Researcher: The target is a DRBM domain-containing protein from Trifolieae, possibly just one domain: MYKAQLQELCQRQMWNLPKYSTQQNGGLPHNPSFKASVVVNGVTFITSDAFKTTKEAQNQAALVAFTNLSSSPPSGTLSLHVFALFP

The starting nanobody, numbered sequentially along its chain, is: QVQLQESGGGTVQPGGSLKLSCSAAPEYSSRLNATGWFRQAPGQEREFVAGILWRNGDTYYADSVKGRFTISRDNAMNAVYLQMNSVKAEDTAVYYCAASRRNVIITTGRMYDYWGQGTQVTVSS

A model of the two together, with the target as the first chain:
Amino acid sequence: MYKAQLQELCQRQMWNLPKYSTQQNGGLPHNPSFKASVVVNGVTFITSDAFKTTKEAQNQAALVAFTNLSSSPPSGTLSLHVFALFP
Amino acid sequence: QVQLQESGGGTVQPGGSLKLSCSAAPEYSSRLNATGWFRQAPGQEREFVAGILWRNGDTYYADSVKGRFTISRDNAMNAVYLQMNSVKAEDTAVYYCAASRRNVIITTGRMYDYWGQGTQVTVSS
């Protein structure tokens, strides 16, 4: 879902495909927890959300990256790459 | 308008240590979820140094500082610190803290809502 939307965004922008990194979070062997980060056009997005599977963690990282890249930048800053997504 | 205040900058010898602090005005502190440290040397773009998520303490570091710098947060004092160890000449820069209402560390400064005025760190022999 969001992984596909983020990939489509990268293809439209002619960026490298998103690169995910997943780490097992915590030391609870009977209740594993995964977190993911994603790199889009040299920008890394790291979330705090933890999930029971790597697939869920990556989808959340994609959601966070896509939402932040699709919104206006914070007041007082401007990224031409981010704004190019929404002329 | 000033939302964040850095302190702790100064001159340090190569191999030395320095600790930077970042505090938020009380009216903003309950809204913040992430803090990042950025730095800018003369003639260069601002670059990410380290970030921390407030809720769970997760951290992330630029490769150039990994193993030498430690970011931490004191929940009671609403302060974020950057402990700089084994400093090098290349660490000379103005250091800025930035904060966001988003619960995510982002390695570009363009995504942060609140900024400090900066504190100078100079590494010289």

Where does it sit?

Modeller: These structures and binding outcomes are computed estimates, never measured. In CDR3, Ile105 and Thr107 make backbone hydrogen bonds with a target strand at Ile46 and Thr44, while Arg102 and Met111 reach the target's helical Asn68. In CDR2, Leu53 and Tyr60 rest on that strand, and Asp58 forms a salt bridge with target Lys35.

Researcher: What does the first mutation, L53F in CDR2, do?

Modeller: It is predicted to boost binding and becomes the current lead. The ring keeps leucine's contacts with target Thr47 and Ser48 and adds Ile46, plausibly covering more of the strand.

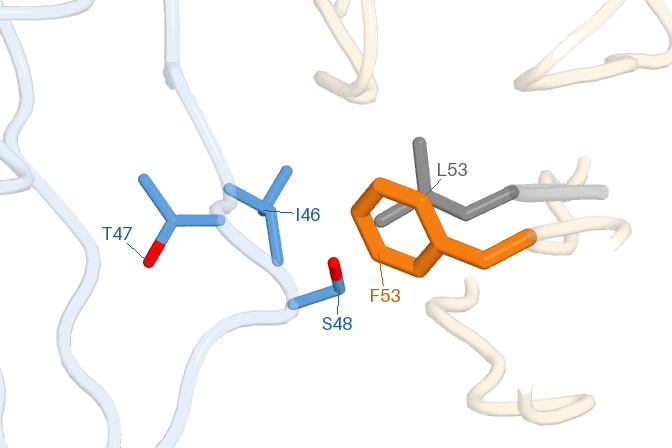
L53F beside target Ile46, Thr47 and Ser48, with old side chains gray, new ones orange and target residues blue. Here and below, any dashes link polar atoms that lie close in one sampled model; some don't hold up in repeat predictions, and the text doesn't count them.

Researcher: And F53L+G109P?

Modeller: Predicted binding is sharply reduced, with no reliable placement. Leucine was workable at the start, so I suspect the proline: Gly109 has no stable target contact, but CDR3 may need its flexibility.

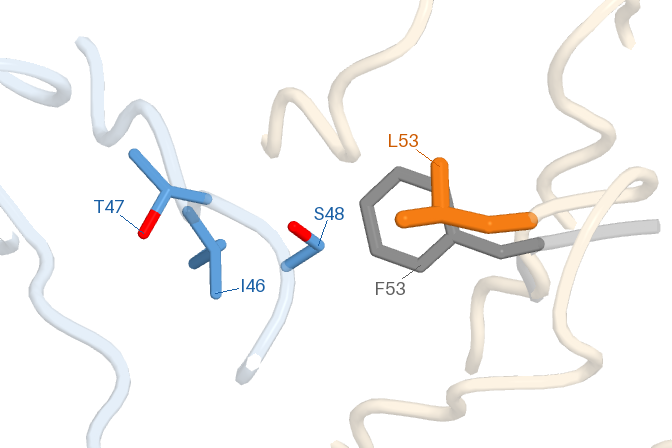
F53L beside target Ile46, Thr47 and Ser48.

Researcher: What about Y60F+M111Y?

Modeller: Predicted binding is essentially unchanged, so the lead stays. Phe60 touches target Ile46 as tyrosine did. In a shifted pose, Tyr111 keeps target Asn68 but trades Phe45 for Pro73.

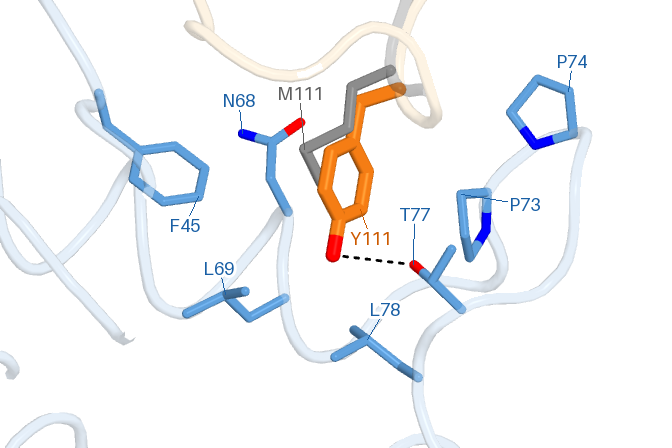
M111Y among target Phe45, Asn68, Leu69 and Pro73.

Researcher: How does F53H+V104F fare?

Modeller: The calculation strongly disfavors it and finds no dependable pose. Val104 sits against target Phe45 and Val64, where a ring may not fit, and histidine makes position 53 more polar. Either could be responsible.

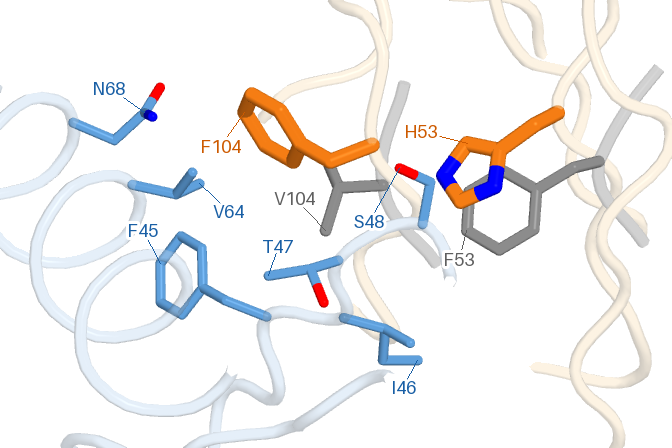
F53H and V104F near target Phe45, Ile46, Ser48 and Val64.

Researcher: And T108S+M111F, both in CDR3?

Modeller: Predicted binding is improved, making this the current lead. The pose moves, with Ser108 retaining threonine's contact with target Val43. Phe111 keeps target Phe45 and Asn68 and adds Leu69. A nonpolar ring suits that largely hydrophobic patch, though the pair shares the credit.

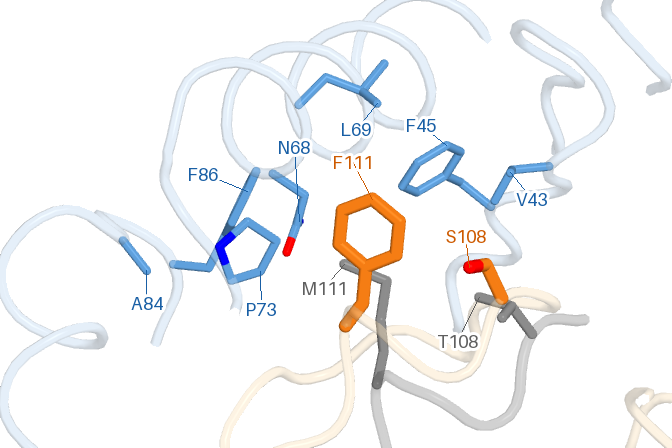
T108S and M111F near target Val43, Phe45, Asn68 and Leu69.

Researcher: What happens with N56E+R110K+F111M?

Modeller: The set is predicted to diminish binding. The pose changes: Glu56 hydrogen-bonds to target Ser48, which asparagine only grazed, and Lys110 meets target Ala84. Met111, however, gives up target Phe45 and Leu69 while picking up Leu85, which may outweigh those gains.

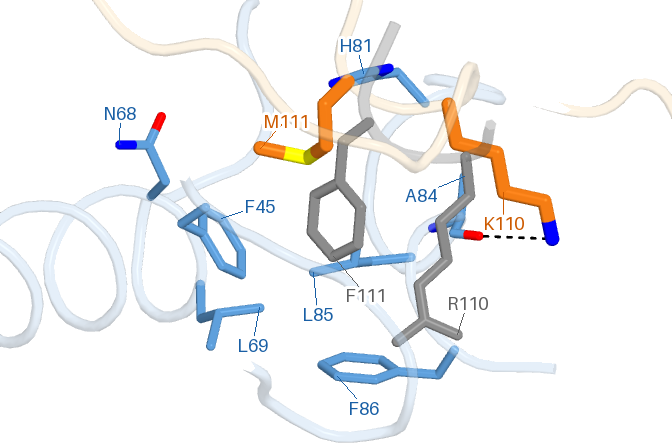
R110K and F111M near target Phe45, Asn68, Leu69, Ala84 and Leu85.

Researcher: Next, N33K+A34V+I106V?

Modeller: The calculation favors it, and it becomes the current lead. The CDR1 positions, 33 and 34, make no consistent target contact before or after, and Val106 rests on target Phe45 as isoleucine did. The pose adjusts, with Arg102 hydrogen-bonding to the target's Ser72 backbone and Phe111 reaching target Phe86. The benefit may be indirect, and no single mutation can claim it.

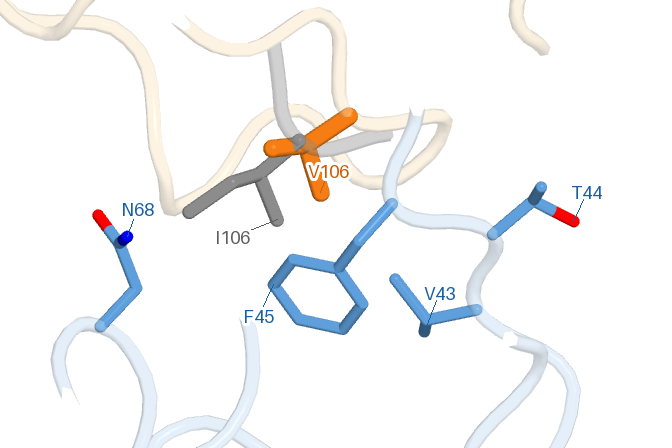
I106V beside target Val43, Thr44, Phe45 and Asn68.

Researcher: What of V104A+T107L?

Modeller: Predicted binding falls steeply. Alanine loses target Phe45 and only brushes Val64. Leu107 preserves the backbone pairing with target Thr44 but lacks the hydroxyl for threonine's additional hydrogen bond. Both losses probably matter.

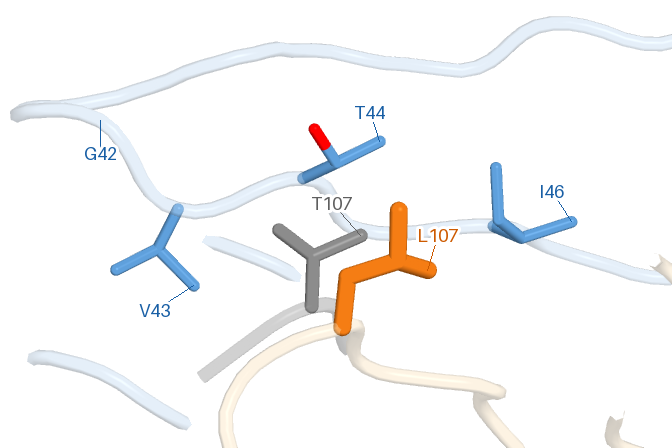
T107L beside target Gly42, Val43, Thr44 and Ile46.

Researcher: And R102I alone?

Modeller: It is predicted to diminish binding. Isoleucine touches target Asn68 but cannot replace arginine's hydrogen bonds to that residue and the Ser72 backbone, suggesting that this spot wants a donor.

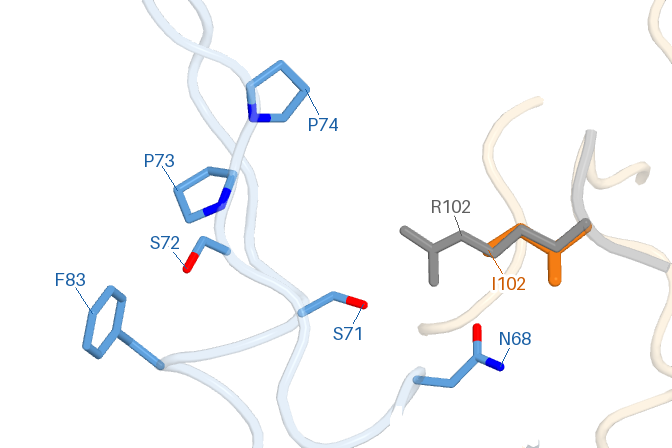
R102I near target Asn68, Ser71 and Ser72.

Researcher: How about F53I+I105V?

Modeller: The pair is heavily disfavored by the calculation. Ile53 keeps target Ser48 but loses Ile46 and Thr47. Val105 retains isoleucine's backbone bond and packing with target Ile46, so the missing ring is the likelier cause.

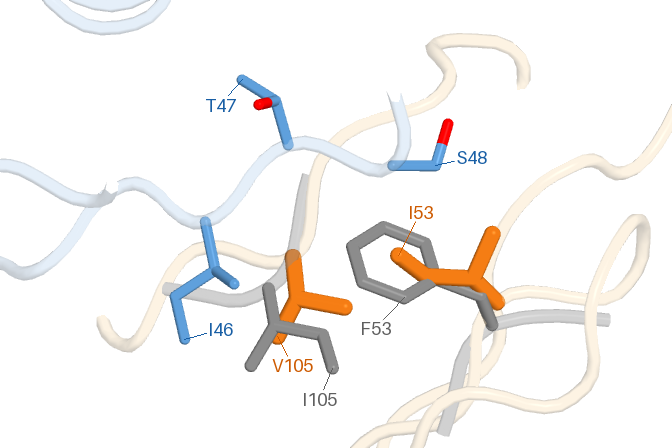
F53I and I105V beside target Ile46, Thr47 and Ser48.

Researcher: What does I105N do?

Modeller: Predicted binding is greatly reduced, and the nanobody cannot be placed with confidence. Isoleucine lies against target Ile46 and favors strand geometry. Polar asparagine probably serves both the packing and the backbone pairing poorly.

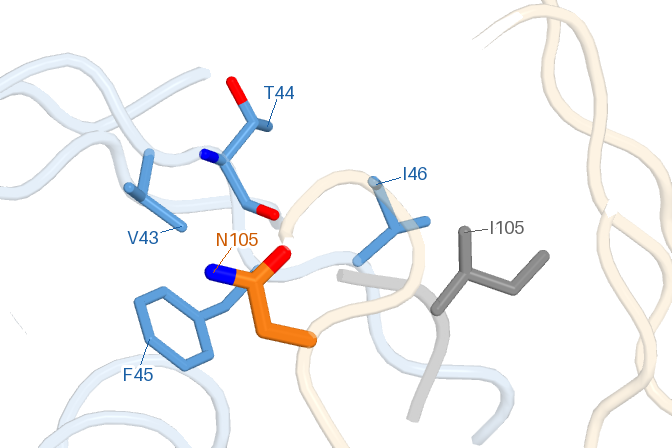
I105N laid onto the lead's pose, beside target Thr44, Phe45 and Ile46.

Researcher: And R101T+D113G in CDR3?

Modeller: Predicted binding holds level, so the lead stays. Neither residue at 101 engages the target consistently, and glycine nearly loses aspartate's contact with target Pro74. Arg110 gains a hydrogen bond to the target's Phe86 backbone, without net benefit.

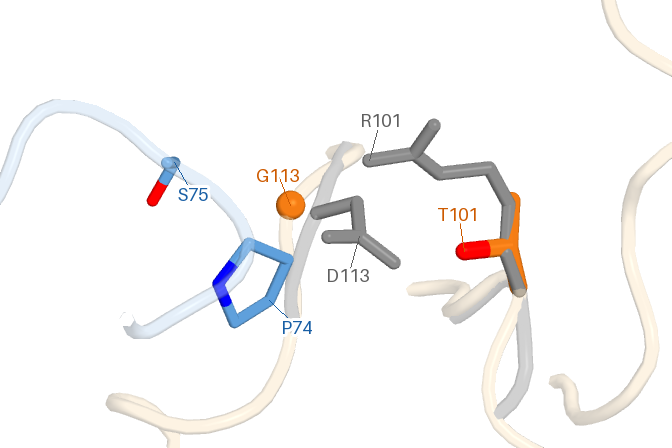
R101T and D113G near target Pro74 and Ser75.

Researcher: Then N56D+D113I?

Modeller: The calculation has no real preference, and the lead is kept. Asp56 skims target Lys35 and Ser48 as asparagine did, forming no salt bridge. Ile113 takes over the contact with target Pro74, so charge seems dispensable there.

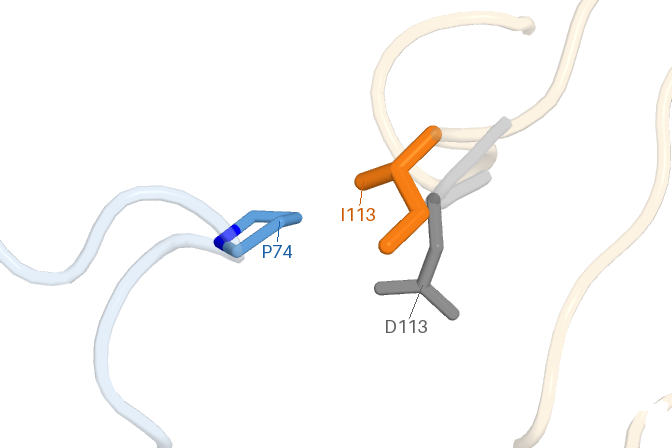
D113I beside target Pro74.

Researcher: What about N56Y+Y60F in CDR2?

Modeller: Predicted binding is about the same, and neither is carried forward. Tyr56 only grazes target Ser48, and Phe60 keeps target Ile46 without a hydroxyl. Arg55's salt bridge to target Asp49 and Arg102's bond to target Ser72 disappear, at little apparent cost.

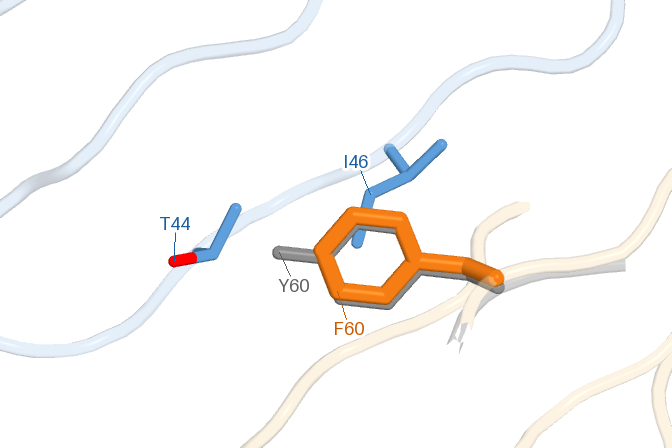
Y60F beside target Thr44 and Ile46.

Researcher: And W54S?

Modeller: It leaves predicted binding unchanged and the lead in place. Neither side chain makes lasting target contact, which probably explains the tolerance, although Asn56 gains a hydrogen bond to the target's Ser48 backbone.

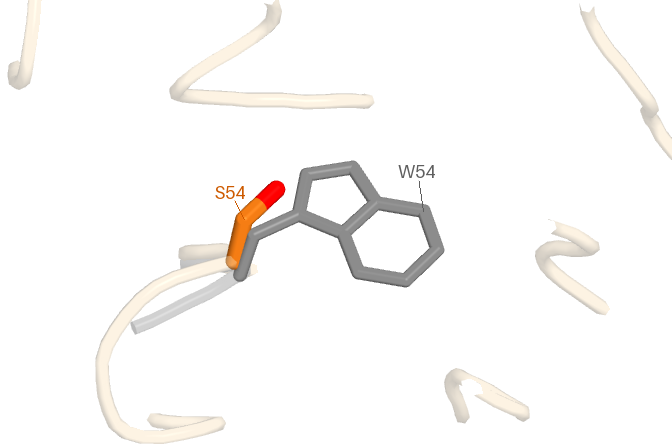
W54S, with no target residue close enough to draw.

Researcher: How does F111S fare?

Modeller: Predicted binding is reduced. Phenylalanine contacts target Phe45, Asn68, Leu69, Phe83 and Phe86, whereas serine just brushes Asn68 in a shifted pose. This isolated change supports a need for nonpolar bulk here.

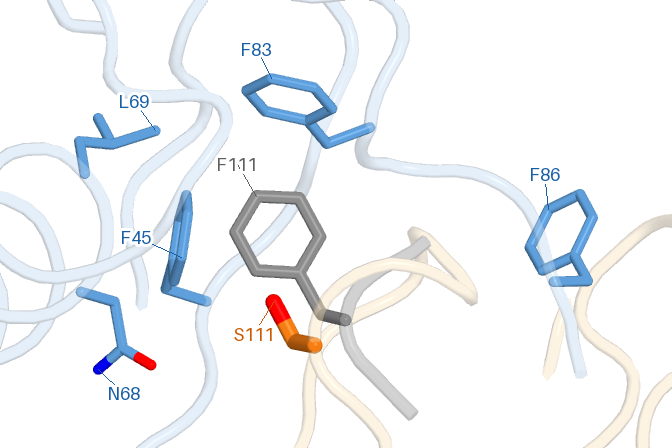
F111S among target Phe45, Asn68, Leu69, Phe83 and Phe86.

Researcher: What about F53Y+R101K+Y112E?

Modeller: The set is predicted to diminish binding severely. Tyr53 hydrogen-bonds to the target's Ile46 backbone instead of packing against that residue. Position 101 stays uninvolved, and Glu112 loses tyrosine's faint touch on target Pro74. The pose moves and Phe111 loses target Leu69 and Phe86, but the cause cannot be pinned on one mutation.

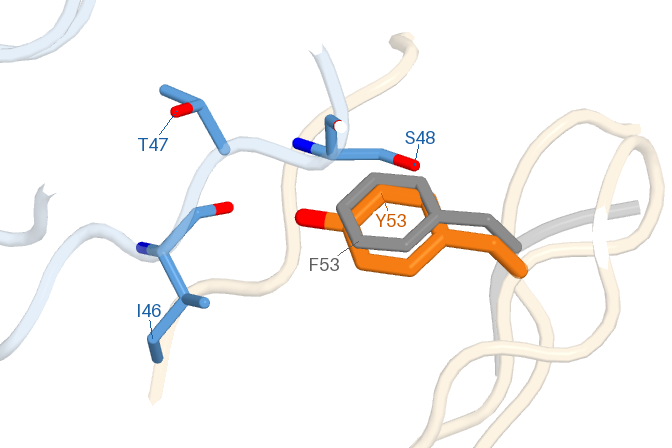
F53Y beside target Ile46, Thr47 and Ser48.

Researcher: And R102F?

Modeller: The calculation disfavors it. The ring rests on target His81, giving up arginine's hydrogen bonds to target Asn68 and Ser72, and Phe111 loses target Phe86. As with isoleucine, nonpolar contact seems a poor substitute.

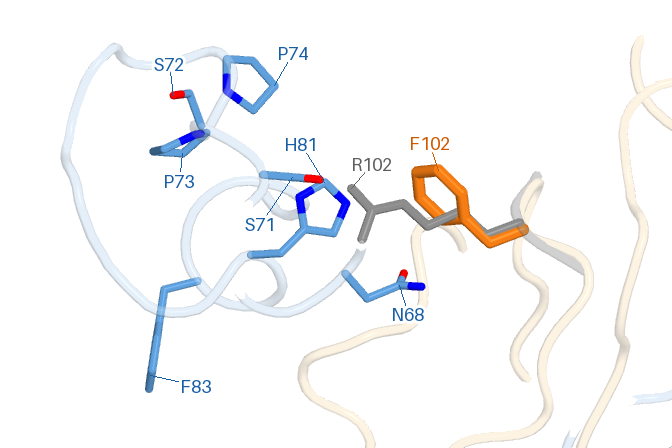
R102F near target Asn68, Ser72 and His81.

Researcher: Which design is best overall?

Modeller: The lead from round seven, carrying N33K+A34V+L53F+I106V+T108S+M111F. Its predicted binding is far better than the start's, with a confidently modelled interface: QVQLQESGGGTVQPGGSLKLSCSAAPEYSSRLKVTGWFRQAPGQEREFVAGIFWRNGDTYYADSVKGRFTISRDNAMNAVYLQMNSVKAEDTAVYYCAASRRNVIVTSGRFYDYWGQGTQVTVSS

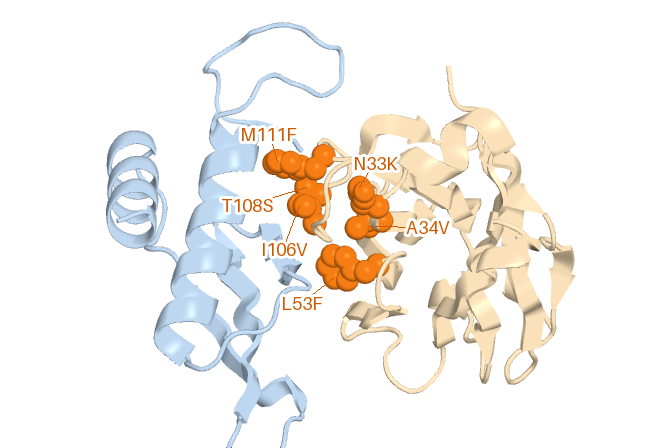
The final complex, with the target pale blue, the nanobody pale orange and side chains that differ from the start as orange spheres.

Researcher: So what does this target want from a binder?

Modeller: The predictions favor a CDR3 that pairs with the target strand at Thr44 and Ile46, using nonpolar Ile105 and hydroxyl-bearing Thr107, with Val104 and Val106 against target Phe45. They favor phenylalanine at binder position 53, over target Ile46 to Ser48, and at 111, against the hydrophobic patch around target Phe45 and Leu69. At 102 they prefer arginine, which hydrogen-bonds to target Asn68. Binder positions 54, 56, 60, 101 and 113 look more forgiving.

They argue against asparagine at 105, serine at 111 and nonpolar residues at 102. With less certainty, because these came in combinations, they also discourage proline at 109, resizing Val104, removing Thr107's hydroxyl and replacing Phe53.